Minibinder edits against a Burkholderiaceae GTP cyclohydrolase

The target is GTP cyclohydrolase from Burkholderiaceae.

Target sequence: MLHIVISSYTPRSAELDARMPEHLAFLETYHRAGCFLLSGSKSTCDGGIVIAQTRTREELVEIMERDPLRRLGLLDYEIMGFAPNRRALALTEELFLSKGKMAQVLEHA

Starting binder: SVEEKIAEARKLMKEIIERDKATIKNAKTASTARELADMLQRRFAVDLRPYSSDPEAAKLIDEYQAKLKASQQKIVADKEAAEQ

Structure prediction before any mutation:
């Protein structure tokens, strides 16, 4: 099970801008921990999107509550779980390299 | 008027550029600064879009966006050098 997190910032302000580097460091921490698989800005630049892999939704909520922007009330978010029933072949190869090559090749062949 | 809109856009762009430079300078690593620079470039375009329908304003926006990009590149390069 994967989760999509959709976040929205409060309107532009000096405080939001001053804290943005801390927010990016938070994202990097959880990317390095393997919890966040992909993240980026919405095209409207008023929030972001994260694709997360955690054991439970509750674990993801605990992580998101550690976001400096969230703790300051500068960000709200929603979480939706989804099953990754289809994926690009390149993503399948990356997962195979990290988990066990022969079993995953047979699974996707 | 068009002239008032252009003056407003110029003032806004000057304020954005100084604020964005400070944001990038506050980043702890060059990697974070690069990510912020890319994000803030996209944000500049979004924030100035209301002014971009006038051709003179659009030309001015392009000039200021190039100024922002050059300033960001210098800040990132300085951080990269300091990390070496």
């Amino acid at each position: 099970m994967l989760h999509i997190v959709i976040s929205s910032y409060t309107p532009r302000s000096a405080e939001l801008d001053a804290r943005m580097p801390e927010h990016l460091a938070f994202l990097e921490t959880y990317h390095r921990a393997g919890c966040f698989l992909l993240s980026g800005s919405k095209s409207t630049c008023d929030g972001g999107i994260v694709i997360a892999q955690t054991r439970t939704r509750e674990e993801l909520v605990e992580i998101m509550e550690r976001d400096p922007l969230r703790r300051l009330g500068l960000l709200d978010y929603e979480i939706m779980g989804f099953a990754p029933n289809r994926r690009a072949l390149a993503l399948t190869e990356e997962l195979f390299l990290s988990k066990g090559k022969m079993a995953q090749v047979l699974e996707h062949a | 008027s068009v002239e008032e809109k252009i003056a407003e856009a110029r003032k806004l762009m000057k304020e954005i550029i100084e604020r964005d430079k400070a944001t990038i300078k506050n980043a702890k690593t060059a990697s974070t600064a690069r990510e912020l620079a890319d994000m803030l470039q996209r944000r500049f375009a979004v924030d100035l879009r209301p002014y971009s329908s006038d051709p003179e304003a659009a030309k001015l926006i392009d000039e200021y966006q190039a100024k922002l990009k050059a300033s960001q590149q210098k800040i990132v390069a300085d951080k990269e050098a300091a990390e070496q």

All structures here are modeled, and every statement about binding is a prediction drawn from those models rather than a measurement.

The starting binder is the first incumbent, the design that each mutant is built on and compared with. The first mutant carries R43Y, V46I and D47V in helix 2. Binder R43 lies against target R12 and C45 and forms a salt bridge with target D17, while V46 rests on target C45 and D47 pairs with target R12. Predicted affinity decreases sharply, and no reliable bound arrangement emerges. Removing both salt bridges together is a plausible cause.

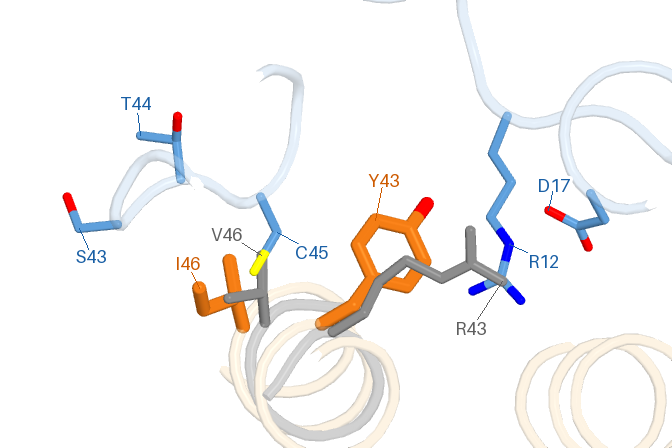
R43Y and V46I near target R12, D17, S43, T44 and C45, with old side chains in gray, new ones in orange and target residues in blue. Here and below, any dashes link polar atoms that lie close in one sampled model; the text goes by what most predictions agree on, which may be fewer bonds.

R19E, A27W and V46Q alter light contacts with target D17 and P21 and the packing against target C45, respectively. This is a far poorer predicted binder, with an uncertain placement. Glutamate may repel target D17, and polar glutamine may fit badly where valine sat.

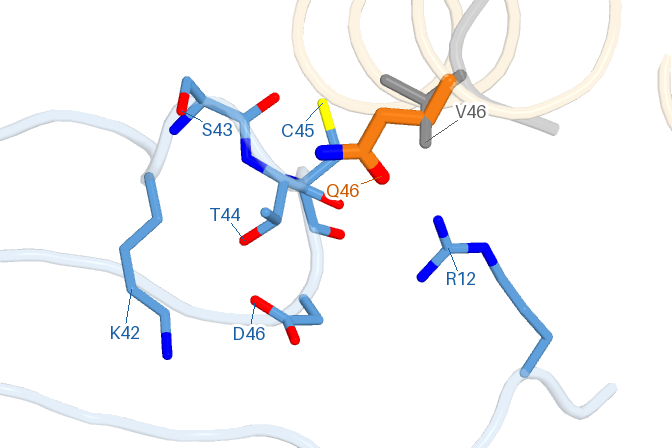
V46Q, overlaid on the incumbent's pose, with target R12 and K42 through D46.

The next mutant combines A27V, R42Y and D47R. Binder A27 grazes target P21, R42 grazes target S41 and C45, and D47 pairs with target R12. Computed binding goes down steeply. The new contacts cannot be trusted, but the charge reversal would set one arginine against another, probably turning attraction into repulsion.

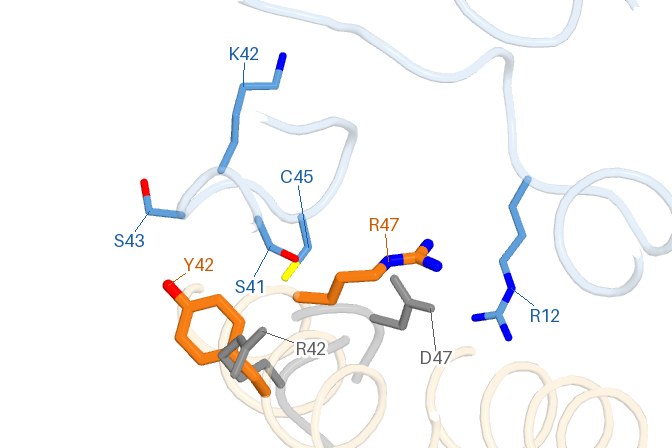
R42Y and D47R with target R12, S41, K42, S43 and C45.

M39Q, R42T and D47N change the methionine lying on target M20, along with the same two charged binder residues. Predicted affinity falls a long way, and the binder has no settled position. Asparagine keeps aspartate's size without its charge, and glutamine is more polar than methionine, so both the salt bridge and the nonpolar packing may suffer.

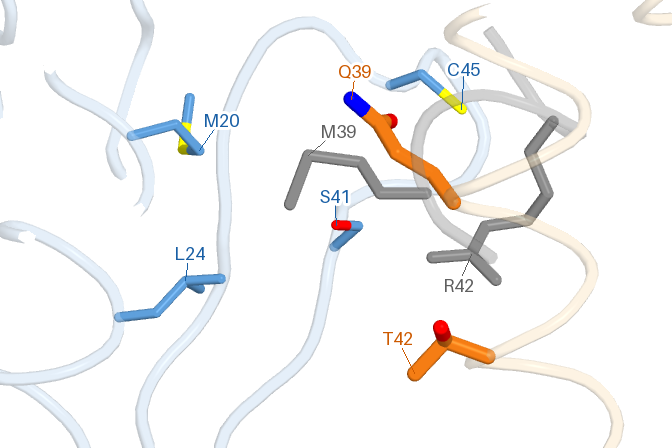
M39Q and R42T beside target M20, L24, S41 and C45.

R19K and T32V, at residues touching target D17 and L24 respectively, come with R43L at the arginine spanning target R12, D17 and C45. The mutant is a much poorer predicted binder and lacks a dependable pose. The first two edits are conservative, so suspicion falls on the shorter, uncharged leucine, though its effect is not isolated.

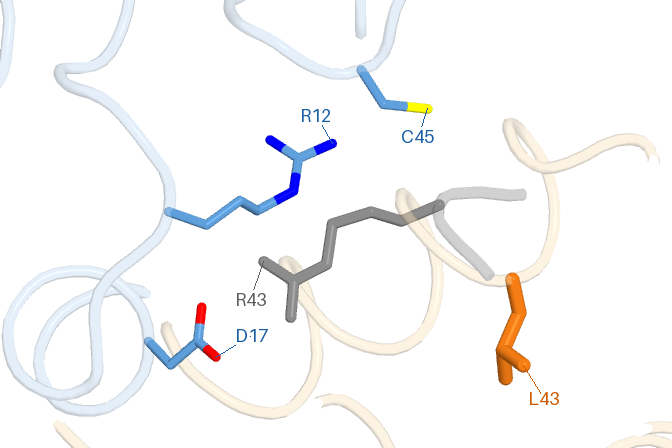
R43L, placed on the incumbent's pose, with target R12, D17 and C45.

T32I, M39V and R43I put branched nonpolar residues at helix 2 positions that meet target L24, M20 and the R12 area, respectively. Computed binding drops heavily, leaving the contacts unresolved. Side chains that branch near the backbone favor helices less than methionine or arginine do, and may lack the necessary reach.

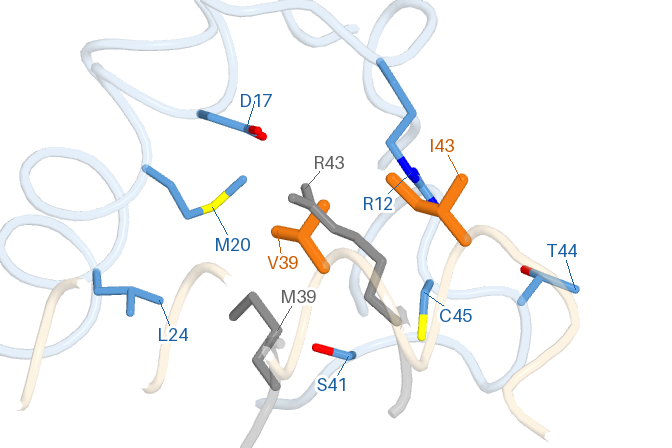
R43I and M39V on the incumbent's pose, with target residues including R12, D17, M20 and C45.

A27I, E35I and D47E replace binder residues that brush target P21, lean on target L24 and pair with target R12, in that order. There is a large decrease in predicted affinity, with no convincing complex. Keeping the negative charge at binder position 47 is not enough in this combination; glutamate may be too long, or either isoleucine may be responsible.

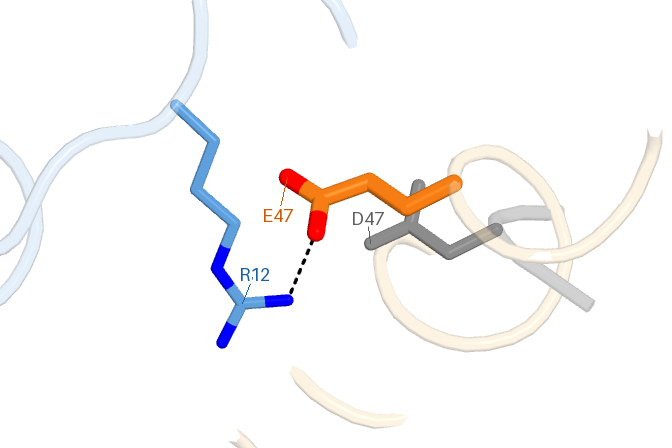
D47E with target R12.

Next come T23Y, T32W and M39E. Binder T23 lightly touches target D17 and P21, T32 meets target L24, and M39 meets target M20. Computed binding goes far down, and the model cannot place the binder with confidence. Two large rings may crowd the target helix, while glutamate would bring charge into a nonpolar contact.

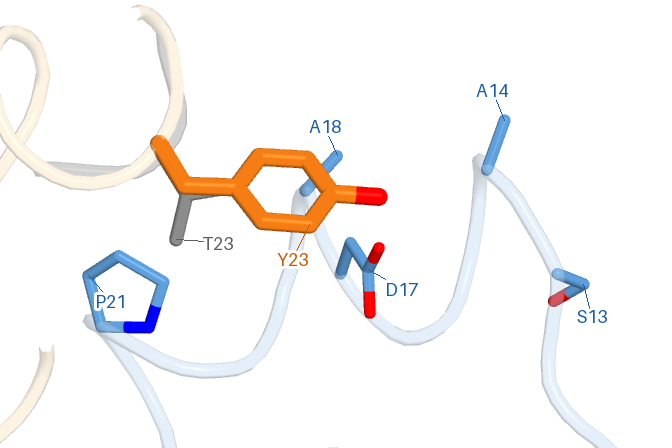
T23Y, overlaid on the incumbent's pose, with target S13, A14, D17, A18 and P21.

T23N and A27F alter two light contacts with target P21, and R43W replaces the arginine lying on target R12 and C45. The result is a far poorer predicted binder with no clear docking position. Every mutant that replaces binder R43 fares badly, suggesting that hydrophobic bulk cannot stand in for its flexible chain and polar tip, although each has other edits too.

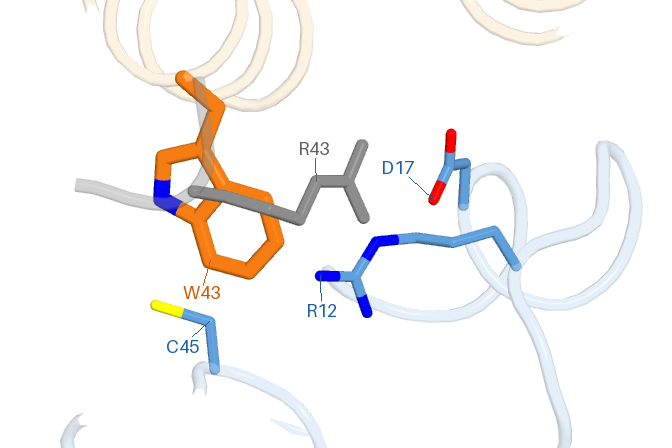
R43W on the incumbent's pose, beside target R12, D17 and C45.

T32M changes the threonine resting on target L24, while E63K and K79F change helix 3 residues with no lasting target contact. Predicted affinity increases, and the mutant becomes the incumbent with all three edits. Binder M32 now lies across target P21, L24 and A25, although binder L36 gives up its contact with target P21. The helix 3 residues still do not engage the target. A longer, flexible side chain covering more of this nonpolar patch is the likeliest explanation, but T32M is not tested alone.

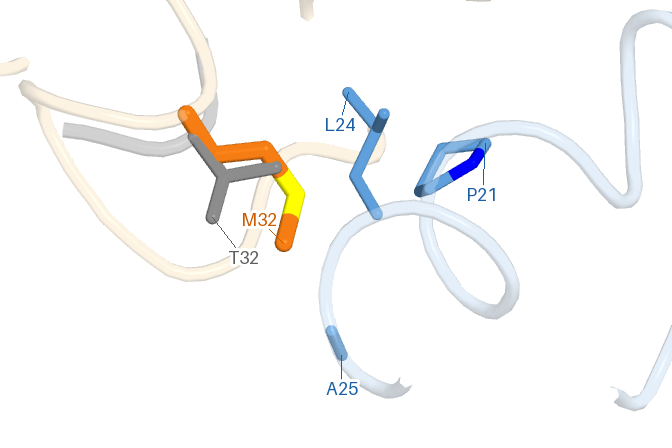
T32M with target P21, L24 and A25.

R19H, L36A and M39F follow. In the new incumbent, R19 forms a salt bridge with target D17, L36 sits against target M20 and L24, and M39 also meets target M20. Computed binding decreases greatly, and no trustworthy pose remains. Histidine probably cannot sustain the salt bridge, and a rigid phenylalanine may not fill the space that alanine leaves.

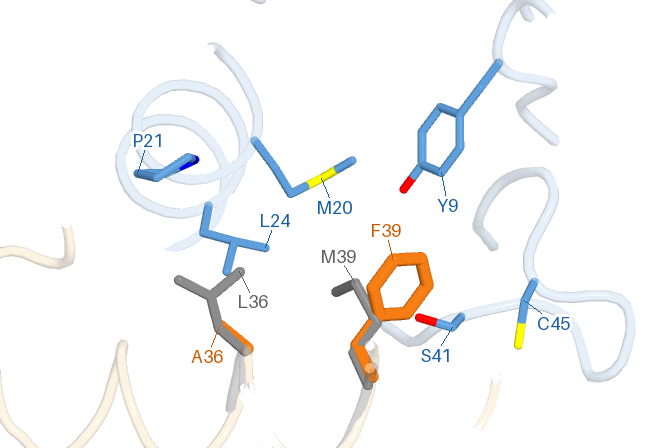
M39F and L36A on the incumbent's pose, with target Y9, M20, P21, L24, S41 and C45.

S31K, L40Y and Q72H all replace binder residues that make no consistent contact with the target. This mutant is a poorer predicted binder, though by less than the earlier losses. Binder K31 just reaches target E28, Y40 skims target D17 and M20, and H72 stays out of the interface. These faint contacts do not explain the decline.

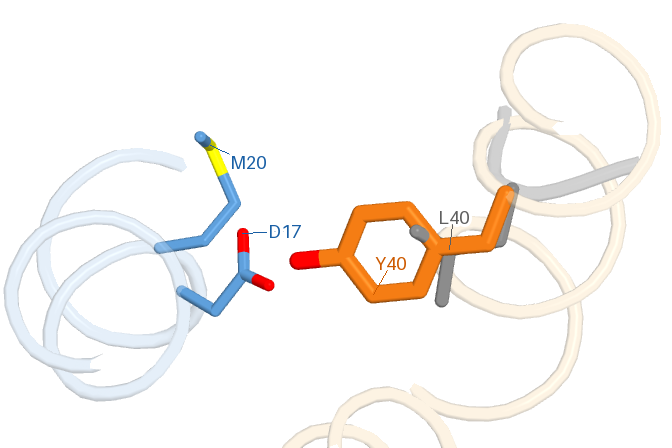
L40Y with target D17 and M20.

N26L, A27D and M39L affect binder residues along the target helix: N26 brushes target A18 and P21, A27 brushes target P21, and M39 lies on target M20. Predicted affinity drops steeply, and the bound geometry is uncertain. Aspartate may be unwelcome beside the nonpolar proline, and leucine may not reproduce methionine's fit.

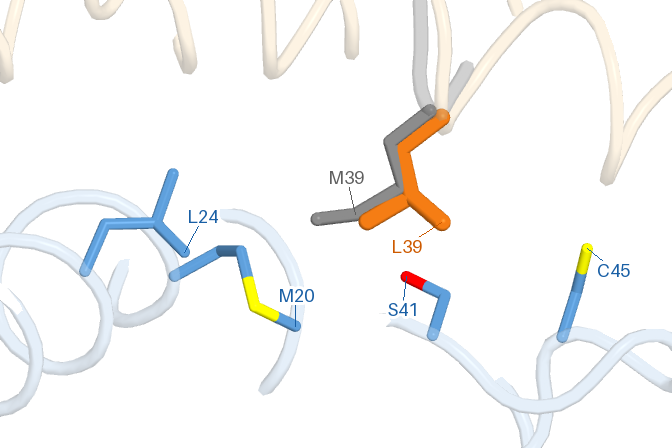
M39L, placed on the incumbent's pose, with target M20, L24, S41 and C45.

Another mutant joins R19K, T23N and V46L. Binder R19 pairs with target D17, T23 skirts target D17 and P21, and V46 sits loosely by target R12 and S43 through C45. Computed binding goes down by a wide margin, with no reliable contacts to inspect. Each edit keeps its chemical class, which suggests that shape matters at one or more of these positions.

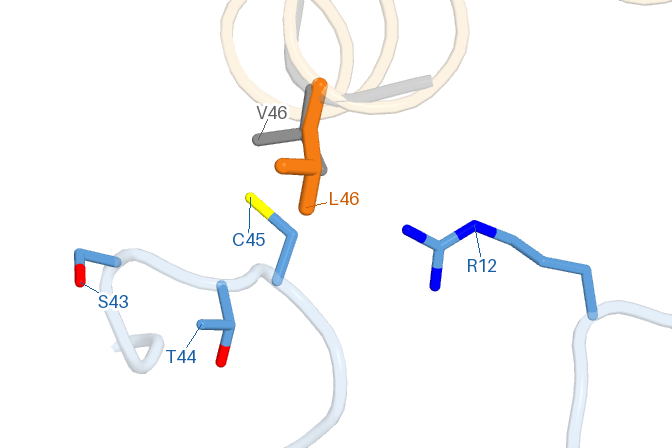
V46L on the incumbent's pose, with target R12, S43, T44 and C45.

I6K, V46A and L68I change the valine beside the target's C45 loop and two residues outside the interface. The mutant is a much poorer predicted binder, and its placement is unresolved. Alanine may be too small to meet the loop, but the other edits could instead disturb the packing of the binder's own helices.

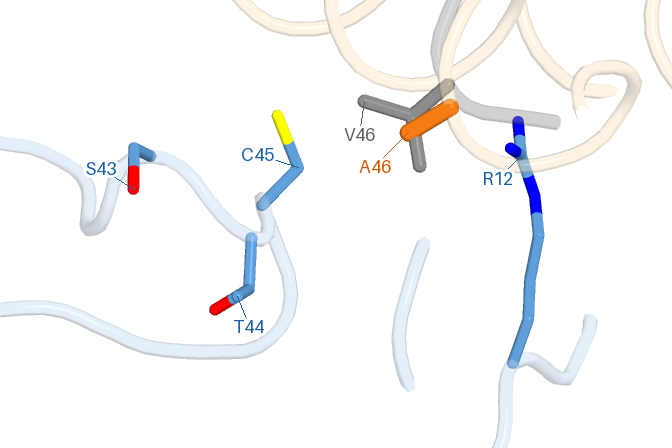
V46A with target R12, S43, T44 and C45.

M32F, E35V and M39A rework the stretch of helix 2 that covers target M20, P21, L24 and A25. Predicted affinity decreases sharply, and no firm pose is found. Alanine would likely leave target M20 less covered, while phenylalanine and valine may adapt to the surface less well than the flexible residues they replace.

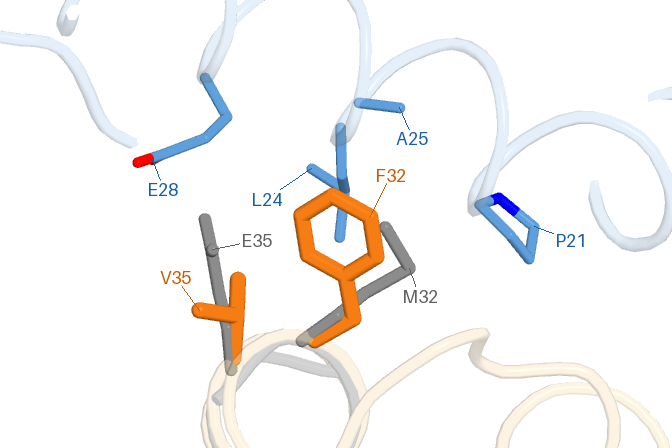
M32F and E35V, overlaid on the incumbent's pose, with target P21, L24, A25 and E28.

T23E, E35D and M39D put acidic side chains at a light contact with target D17 and P21 and at the packing contacts with target L24 and M20. Computed binding falls far below the incumbent's, without a dependable model of the complex. Repulsion from target D17 and a charge against nonpolar target M20 are both plausible costs.

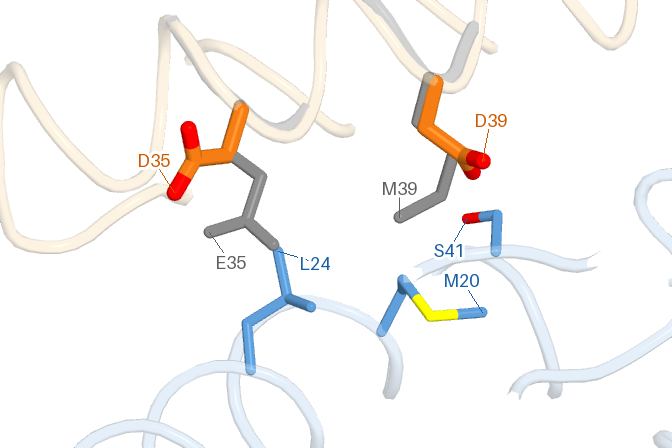
M39D and E35D on the incumbent's pose, with target M20, L24 and S41.

R19E, N26Q and D47T replace the binder's salt bridge partners for target D17 and R12, plus the asparagine grazing target A18 and P21. This is a far poorer predicted binder, with no well-defined position on the target. Losing both charge pairs probably matters more than lengthening the amide side chain.

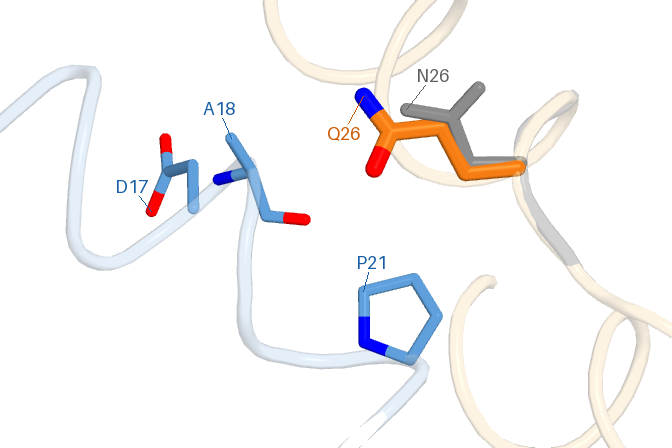
N26Q, placed on the incumbent's pose, with target D17, A18 and P21.

D20T, L40Y and A81K are made together. Binder D20 sits close to the like charge of target D17, while L40 and A81 have no regular target contact. Computed binding goes up, and this mutant becomes the incumbent. Binder T20 hydrogen bonds to target R12, Y40 lies against target R12 and D17 and hydrogen bonds to the latter, and K81 stays out of the interface. Binder R19 gains packing against target A14 while nearing the like charge of target R12, T23 gains a hydrogen bond to the backbone of target D17, and R43 loses its salt bridge with target D17. Because L40Y also appears in a poorer predicted binder, its value seems to depend on the accompanying edits. Removing the acid at binder position 20 may relieve repulsion and let the tyrosine settle against the target.

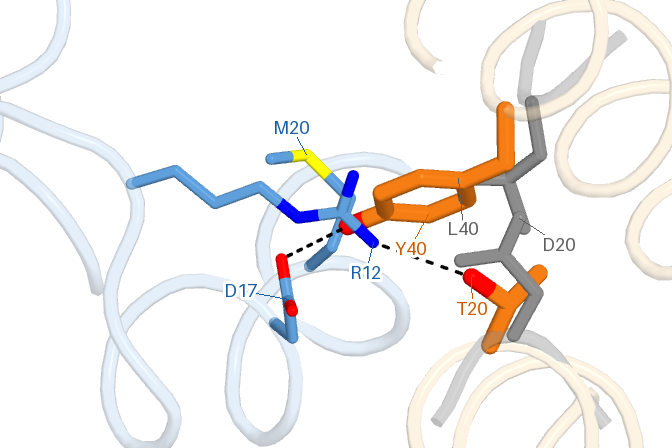
L40Y and D20T with target R12, D17 and M20.

That mutant is the best design overall and a far better predicted binder than the start, with a confidently modeled interface. It carries D20T, T32M, L40Y, E63K, K79F and A81K.

Final binder: SVEEKIAEARKLMKEIIERTKATIKNAKTASMARELADMYQRRFAVDLRPYSSDPEAAKLIDKYQAKLKASQQKIVADFEKAEQ

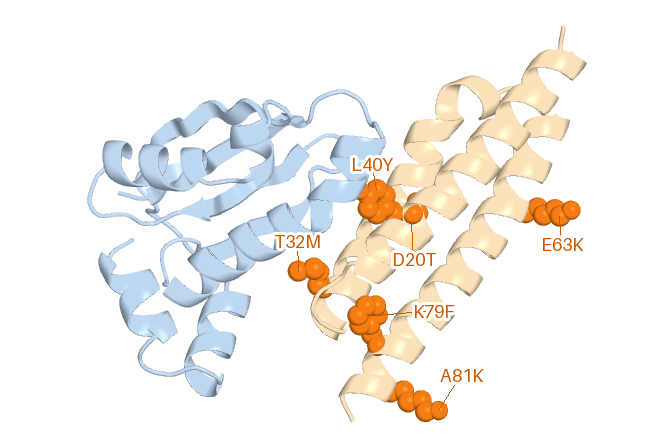
The final complex, with the target in pale blue, the binder in pale orange and side chains that differ from the start as orange spheres.

The predictions favor a binder that serves two kinds of target surface. The nonpolar patch at target M20, P21, L24 and A25 suits flexible methionines at binder positions 32 and 39, supported by binder L36 and E35. The charged area at target R12 and D17 suits opposite charges and neutral hydrogen bond partners: binder D47 pairs with target R12, binder R19 pairs with target D17, and binder T20, T23 and Y40 supply hydrogen bonds. Binder I16 and R43 also lie against target R12. Binder R43 and V46 cover target C45, with the arginine hydrogen bonding to its backbone.

The predictions argue against acids near target D17, short or polar replacements for binder M39, hydrophobic replacements for binder R43, and changes to binder R19, V46 or D47. Even mutants with conservative swaps at these positions lose predicted affinity. Since every mutant carries three edits, these preferences are inferred from combinations rather than established one position at a time.